The site on this target, a DUF2087 domain-containing protein from Dermabacter, posed a mixed chemical problem. Nonpolar side chains lay among lysines and arginines across helices and loops, so a nanobody had to cover greasy surface while accommodating charges and polar backbone. All structures and binding outcomes here were computed, and none was checked by experiment.

Target sequence, possibly a single domain of the protein: MTATAHARNTDPHTSHEAAATVKVTRNRLALLTFIKTSMPRQFTDKQLVAAYTKAQGRPGVPEQAESGIRTRRKELADANLLHNIGTVRNGRRPEQLWEVAA

Starting nanobody: QVQLQESGGGSVQPGGSLTLSCAASGYDFDFLVMGWFRQAPGKENEGVAAISGFVDLTTYADSVKGRFTISRDNAKDTVYLRMNSLKPEDTAIYYCASGRNFYRGFSDFEYWGQGTQVTVSS

A model of the two together, with the target as the first chain:
């Protein structure tokens, strides 16, 4: 009788995914800290990207591409650490307005 | 732990100017949210101005907007309050404070200096 093993935690994709997850987790926590210390109470992704890009590269503010910043912000919102509080018009298209959850 | 030391208080006539300074030590200054608070005789402590970490965003109490300016020099670990057009109502003990949550306005400041007296009298 031979039991066929299913994929295990040690397969090469799992090790690569673990390393990527650590970086994403670090960048998400750094973004939340930056938001708390350095953003106004209410902000848009455009404002966040502009502010973060100006500050990144210093200790505690790791470099992130614009798409990474937006994705980390979405993850924080999905975790209920940020709340959508409506929209604001800063041009032709409305932007979502965010704040840190209480 | 953060230690804060204010200086620059004194007496001036109405319409005069003063600049307060606050030297910070014991923590990475770039991460600190810095603020100035004041307490007049018989009144509660009130927030005056705050400045964010990293990007130097500012918030002011309505009563001081256009007259007071908060700024910071991260190379010297020092925050400033430039006070122009001073009024008798600005007479108070002014406190430097630090915190970690700029988005909360004047809430959640953790470390405080000893205070410096500002007196505006005719």
């Amino acid at each position: 009788m031979t039991a066929t093993a299913h994929a295990r935690n040690t397969d090469p994709h799992t090790s690569h995914e673990a390393a990527a997850t650590v970086k994403v987790t670090r960048n998400r926590l750094a973004l939340l800290t930056f938001i708390k210390t350095s953003m106004p109470r209410q902000f848009t992704d455009k404002q966040l990207v502009a502010a973060y890009t100006k500050a990144q590269g210093r200790p505690g503010v790791p470099e992130q591409a614009e798409s990474g910043i937006r994705t980390r912000r979405k993850e924080l919102a999905d975790a209920n650490l940020l709340h959508n509080i409506g929209t604001v018009r800063n041009g032709r298209r409305p932007e979502q307005l965010w704040e840190v959850a209480a | 732990q953060v230690q804060l030391q204010e200086s620059g208080g004194g007496s001036v006539q109405p319409g005069g100017s003063l600049t307060l300074s606050c030297a910070a030590s014991g923590y990475d200054f770039d991460f600190l949210v810095m603020g100035w608070f004041r307490q007049a005789p018989g009144k509660e402590n009130e927030g005056v101005a705050a400045i964010s970490g990293f990007v130097d965003l500012t918030t002011y109490a309505d009563s001081v907007k256009g007259r007071f300016t908060i700024s910071r020099d991260n190379a010297k670990d020092t925050v400033y309050l430039r006070m122009n057009s001073l009024k008798p109502e600005d007479t108070a003990i002014y406190y430097c404070a630090s915190g970690r949550n700029f988005y909360r306005g004047f809430s959640d400041f953790e470390y405080w200096g000893q205070g410096t007296q500002v007196t505006v009298s005719s």

Residues were numbered sequentially along each chain, not by an antibody scheme. Substitutions were always in the binder, and each trial was built on and compared with the incumbent, the best design so far.

Trial 1 introduced L57->F in CDR2, where the leucine rested against target M39. Under this variant, interaction with the target was predicted to be favoured, and it became the incumbent. The phenylalanine kept that contact and reached target P40 and A51, so the larger ring probably covered more nonpolar surface.

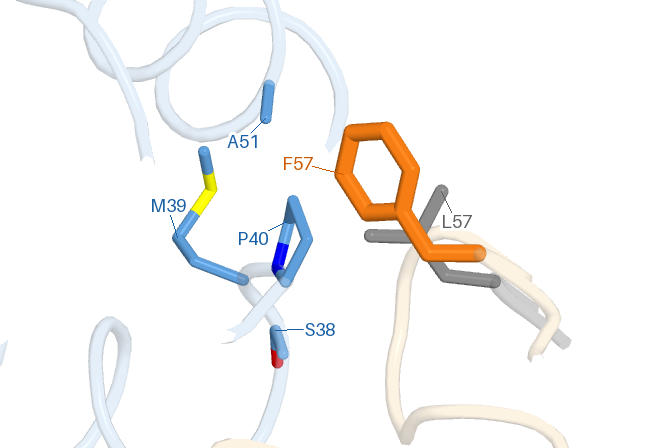
L57->F beside target S38, M39, P40 and A51, with the old side chain in gray, the new one in orange and target residues in blue. Only one of the repeated predictions is pictured each time, with dashes for its possible hydrogen bonds; only those that persist from model to model count as bonds in the text.

Trial 2 combined R100->N and Y103->M in CDR3. R100 only grazed target K36 and T37, whereas Y103 lay against target K36 and V100 and shared a backbone hydrogen bond with that lysine. With both changes, modelled binding was severely compromised. No reliable pose emerged. Losing the ring may have unsettled the loop, although the two effects could not be separated.

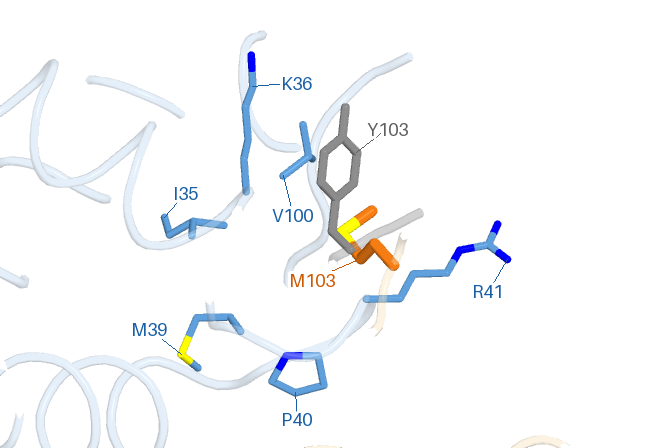
Y103->M with target K36, M39, P40, R41 and V100.

Trial 3 made S107->E at a CDR3 position with no persistent target contact. Compared with the incumbent, it was predicted to roughly preserve affinity, and it was not retained. The glutamate likewise found no steady partner, which probably explained the indifference.

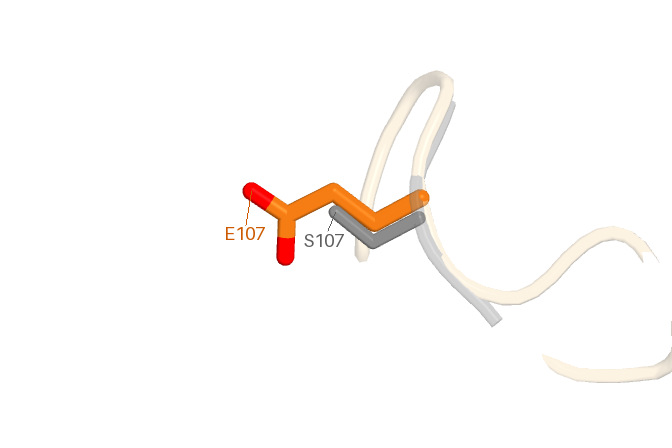
S107->E, with no target residue close enough to be drawn.

Trial 4 paired F31->I in CDR1 with V55->P in CDR2. F31 brushed target T33, T37, P59 and G60, and V55 sat against target S38 and A51. Interaction was predicted to be disfavoured, and the incumbent stood. I31 made no lasting contact, and P55 kept only target A51. Binder D30 gained a salt bridge to target R58, apparently too little to offset the lost packing or proline's constraint on the loop.

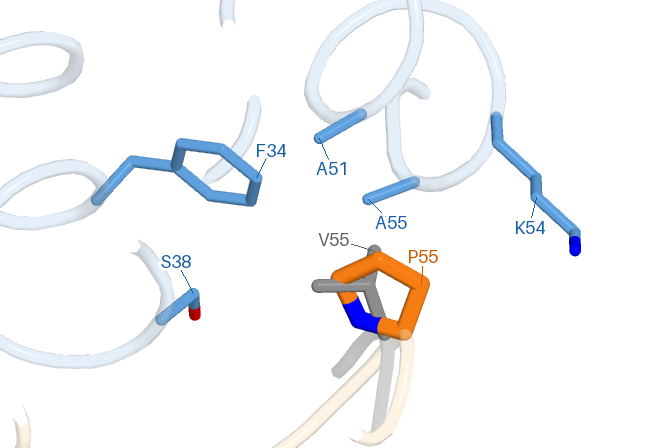
V55->P with target F34, S38, A51, K54 and A55.

Trial 5 tested F57->R and F102->M. F57 covered target M39, P40 and A51, while F102 in CDR3 touched target M39 and P40 and bonded backbone to backbone with target K36. Computed binding was badly compromised, and the pair was discarded. The variant could not be placed with confidence. A charge on this nonpolar patch, or the loss of the F102 ring, could have been responsible.

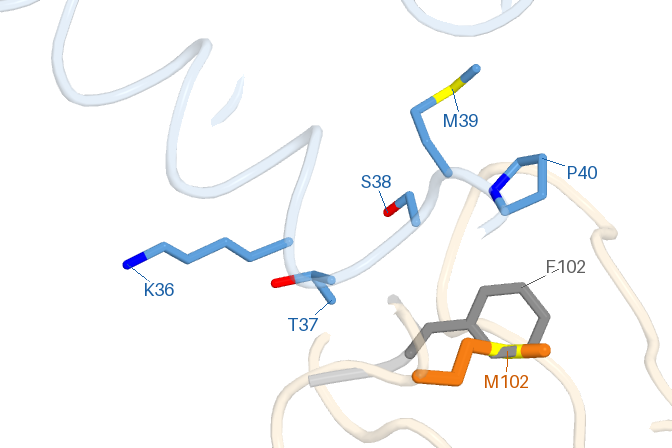
F102->M laid onto the earlier design's pose, with target K36, T37, S38, M39 and P40.

Trial 6 introduced S52->Q and G53->Y in CDR2. S52 touched target S38 and hydrogen-bonded to its backbone, and G53 lightly met target T37 and S38. The pair was predicted to reduce affinity sharply. No dependable complex was obtained, possibly because larger side chains crowded a close approach to the target helix.

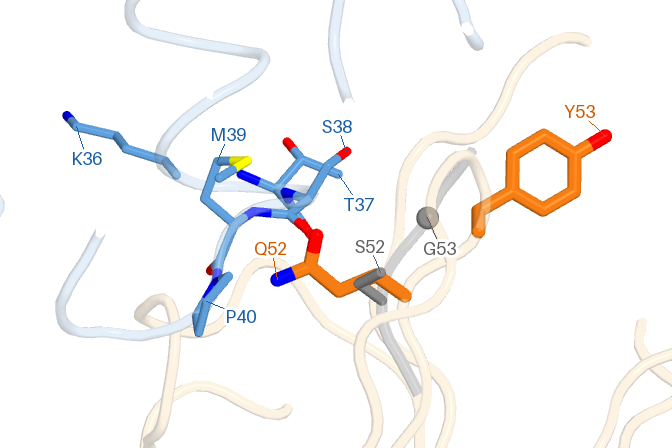
S52->Q and G53->Y laid onto the earlier design's pose, with target T37, S38 and M39.

Trial 7 combined F54->L and V55->S. F54 in CDR2 contacted target F34, A55, R58 and V61, and V55 contacted target S38 and A51. Under this variant, modelled interaction was favoured, and it replaced the incumbent. L54 retained target F34 and R58, while S55 hydrogen-bonded to the backbone of target S38 as binder S52 lost its equivalent bond. A smaller hydrophobe beside a hydroxyl may have fitted better, but neither substitution was isolated.

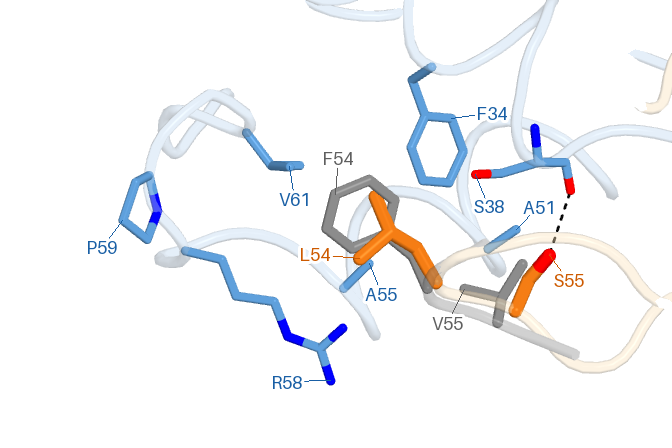
F54->L and V55->S with target F34, S38, A51, A55, R58 and V61.

Trial 8 made V33->T in CDR1 together with L54->F. V33 leaned on target T37, and L54 on target F34 and R58. With these changes, predicted binding was heavily compromised, so neither was kept. T33 hydrogen-bonded to the backbone of target T37, binder R100 lost its bond to that residue, and F54 regained target A55 and V61. These contacts did not readily explain so large a decline.

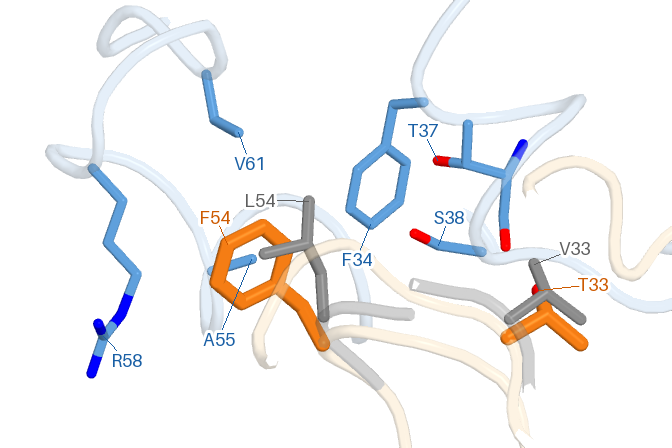
L54->F and V33->T with target F34, T37, A55, R58 and V61.

Trial 9 paired F57->L with S107->E. F57 spanned target M39, P40 and A51, and S107 still lacked a regular partner. The pair was predicted to enhance affinity and became the incumbent. L57 touched only target M39, but E107 now formed a salt bridge with target R41, and the backbone of binder L54 bonded to target R58. The charge pair plausibly helped. Because S107->E had been neutral alone and F57 earlier beneficial, their effects apparently depended on the surrounding residues.

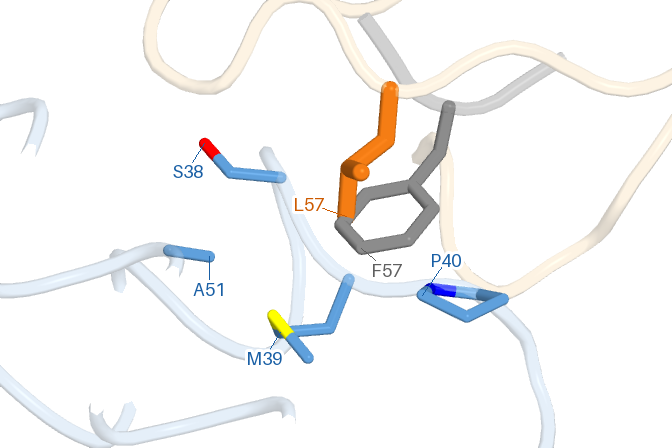
F57->L with target S38, M39, P40 and A51.

Trial 10 tested G53->D and L54->N. Both original residues hydrogen-bonded through their backbones to target R58, and L54 also contacted target F34 and V61. Interaction was predicted to be strongly disfavoured, leaving the incumbent in place. No credible pose was found. Asparagine probably suited the nonpolar contacts poorly, and aspartate may have restricted a backbone that glycine had left flexible.

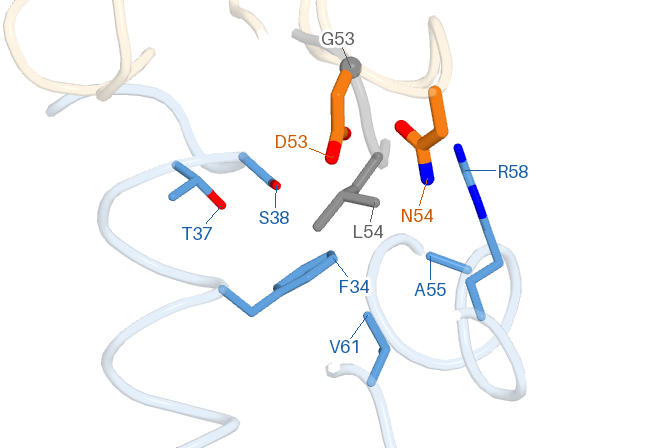
L54->N and G53->D laid onto the earlier design's pose, with target F34, R58 and V61.

Trial 11 made L54->Y alone, replacing the leucine that met target F34 and V61. Modelled binding was greatly compromised, and the substitution was dropped. Y54 contacted target F34, A55, R58 and V61 and hydrogen-bonded to target S38 and P59. In CDR3, however, F102 lost target S38 and M39, and Y103 lost its backbone bond to target K36. The larger side chain seemed to shift the binder, gaining local contacts at the expense of distant ones.

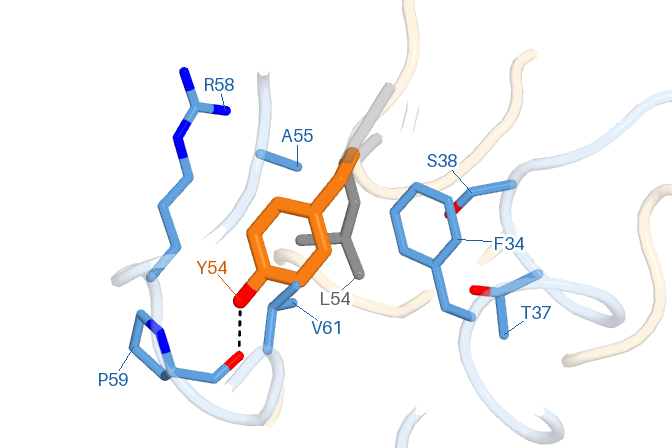
L54->Y with target F34, S38, A55, R58, P59 and V61.

Trial 12 combined G53->R with L54->Y, changing both residues whose backbones bonded to target R58. Relative to the incumbent, the pair was predicted to reduce affinity greatly. R53 engaged target T37, and both new side chains bonded to the backbone of target P59. Y54 missed target F34, and binder Y103 lost its backbone bond to target M39. The arginine evidently failed to rescue the tyrosine.

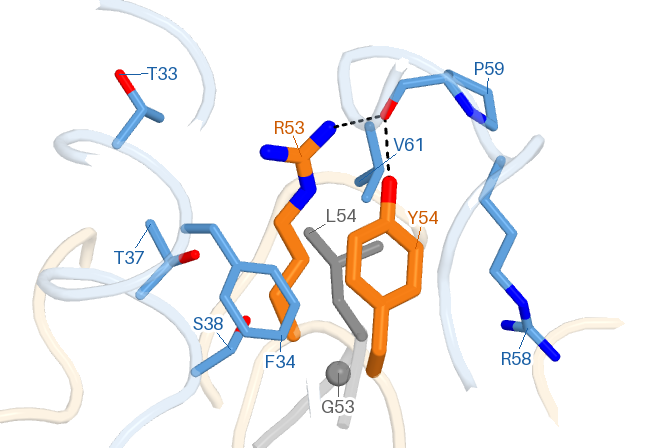
L54->Y and G53->R with target F34, T37, R58, P59 and V61.

Trial 13 paired L57->V with Y103->I. L57 touched target M39, while Y103 lay against target K36 and V100 and made backbone bonds with target K36 and M39. Computed interaction was strongly disfavoured, and the incumbent remained. The variant had no trustworthy pose. As in trial 2, removal of the tyrosine was a plausible cause, though the shorter valine could also have contributed.

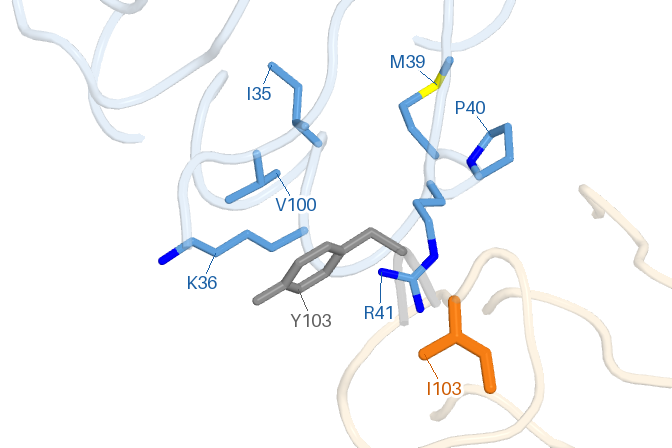
Y103->I laid onto the earlier design's pose, with target K36, M39, P40, R41 and V100.

Trial 14 introduced G53->R and L57->F, where the glycine backbone bonded to target R58 and the leucine met target M39. Predicted binding was compromised, so the pair was set aside. R53 engaged target T37 and P59, F57 added target P40, and binder D56 formed a salt bridge with target K54. Binder L54 lost its bond to target R58, however, and binder S55 and F102 lost packing against target S38. This suggested that CDR2 had settled less favourably.

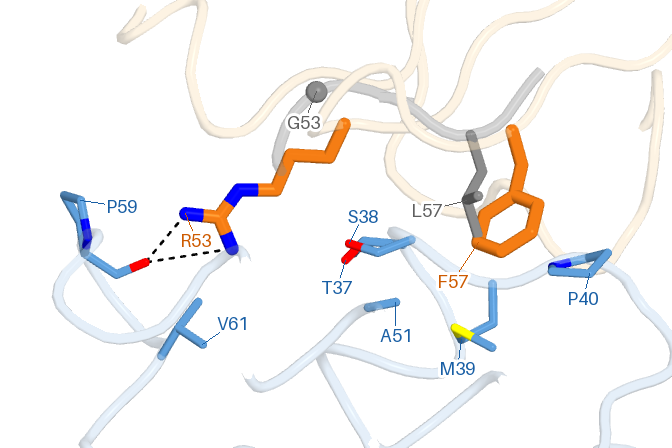
L57->F and G53->R with target T37, S38, M39, P40 and P59.

Trial 15 tested L54->Y with S55->V. L54 contacted target F34 and V61, and S55 touched target S38 and bonded to its backbone. The pair was predicted to reduce affinity substantially and was not kept. Y54 again reached target A55 and P59, while V55 met target F34 and S38 without the hydrogen bond. Binder Y103 lost its backbone bond to target M39, consistent with the tyrosine at 54 again disturbing CDR3.

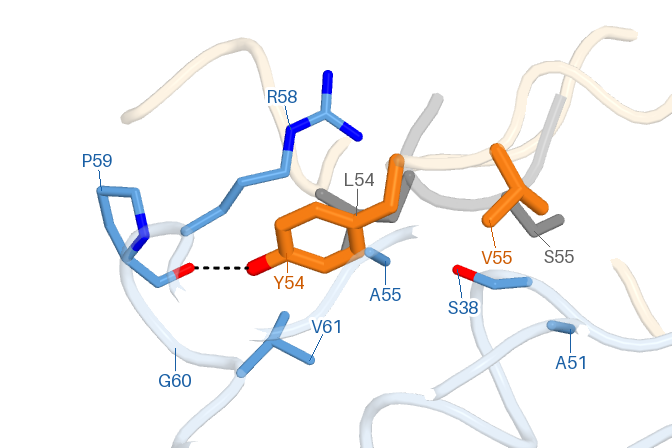
L54->Y and S55->V with target S38, A55, R58, P59 and V61.

Trial 16 made R104->E in CDR3, where the arginine's backbone hydrogen-bonded to target R41. Under this variant, interaction was predicted to be strongly disfavoured, and the incumbent was retained. No convincing pose remained. The contacts did not explain this, since glutamate could in principle make the same backbone bond and complement target R41. The arginine may instead have supported the loop's shape.

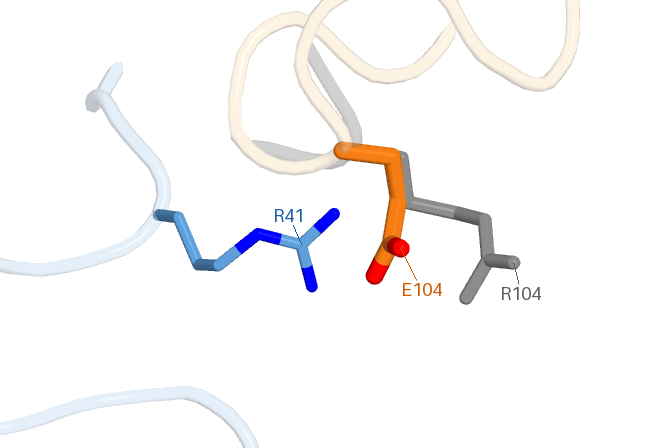
R104->E laid onto the earlier design's pose, with target R41.

The best design overall came from trial 9 and differed from the start by F54->L, V55->S and S107->E. It was predicted to bind far better than the starting nanobody, although its interface was modelled with only moderate confidence.

Final nanobody: QVQLQESGGGSVQPGGSLTLSCAASGYDFDFLVMGWFRQAPGKENEGVAAISGLSDLTTYADSVKGRFTISRDNAKDTVYLRMNSLKPEDTAIYYCASGRNFYRGFEDFEYWGQGTQVTVSS

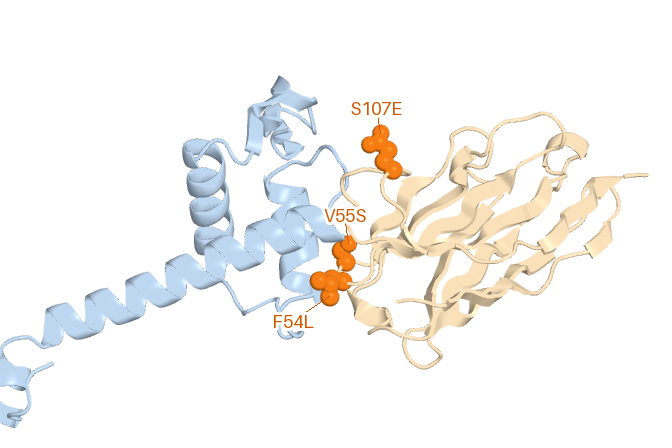
The final complex, with the target in pale blue, the binder in pale orange and side chains differing from the start as orange spheres.

For this target, the predictions favoured a compact CDR2: a small S52 and G53, a medium hydrophobe at 54 against target F34 and V61, and a hydroxyl at 55 for the backbone of target S38. Position 57 suited a nonpolar residue against target M39, with leucine or phenylalanine preferred according to context. In CDR3, they favoured keeping aromatic F102 and Y103 along target K36, M39, P40 and V100, with backbone hydrogen bonds intact, and retaining R104. Acidic binder residues D30 and E107 paired with target R58 and R41 in the final model.

The predictions argued most directly against tyrosine at 54 and glutamate at 104. Replacing G53, F102 or Y103 also looked unfavourable, though only in paired substitutions. Extra local contacts or a seemingly complementary charge did not ensure better predicted binding, and the preferred design kept both CDR2 and CDR3 seated on the target.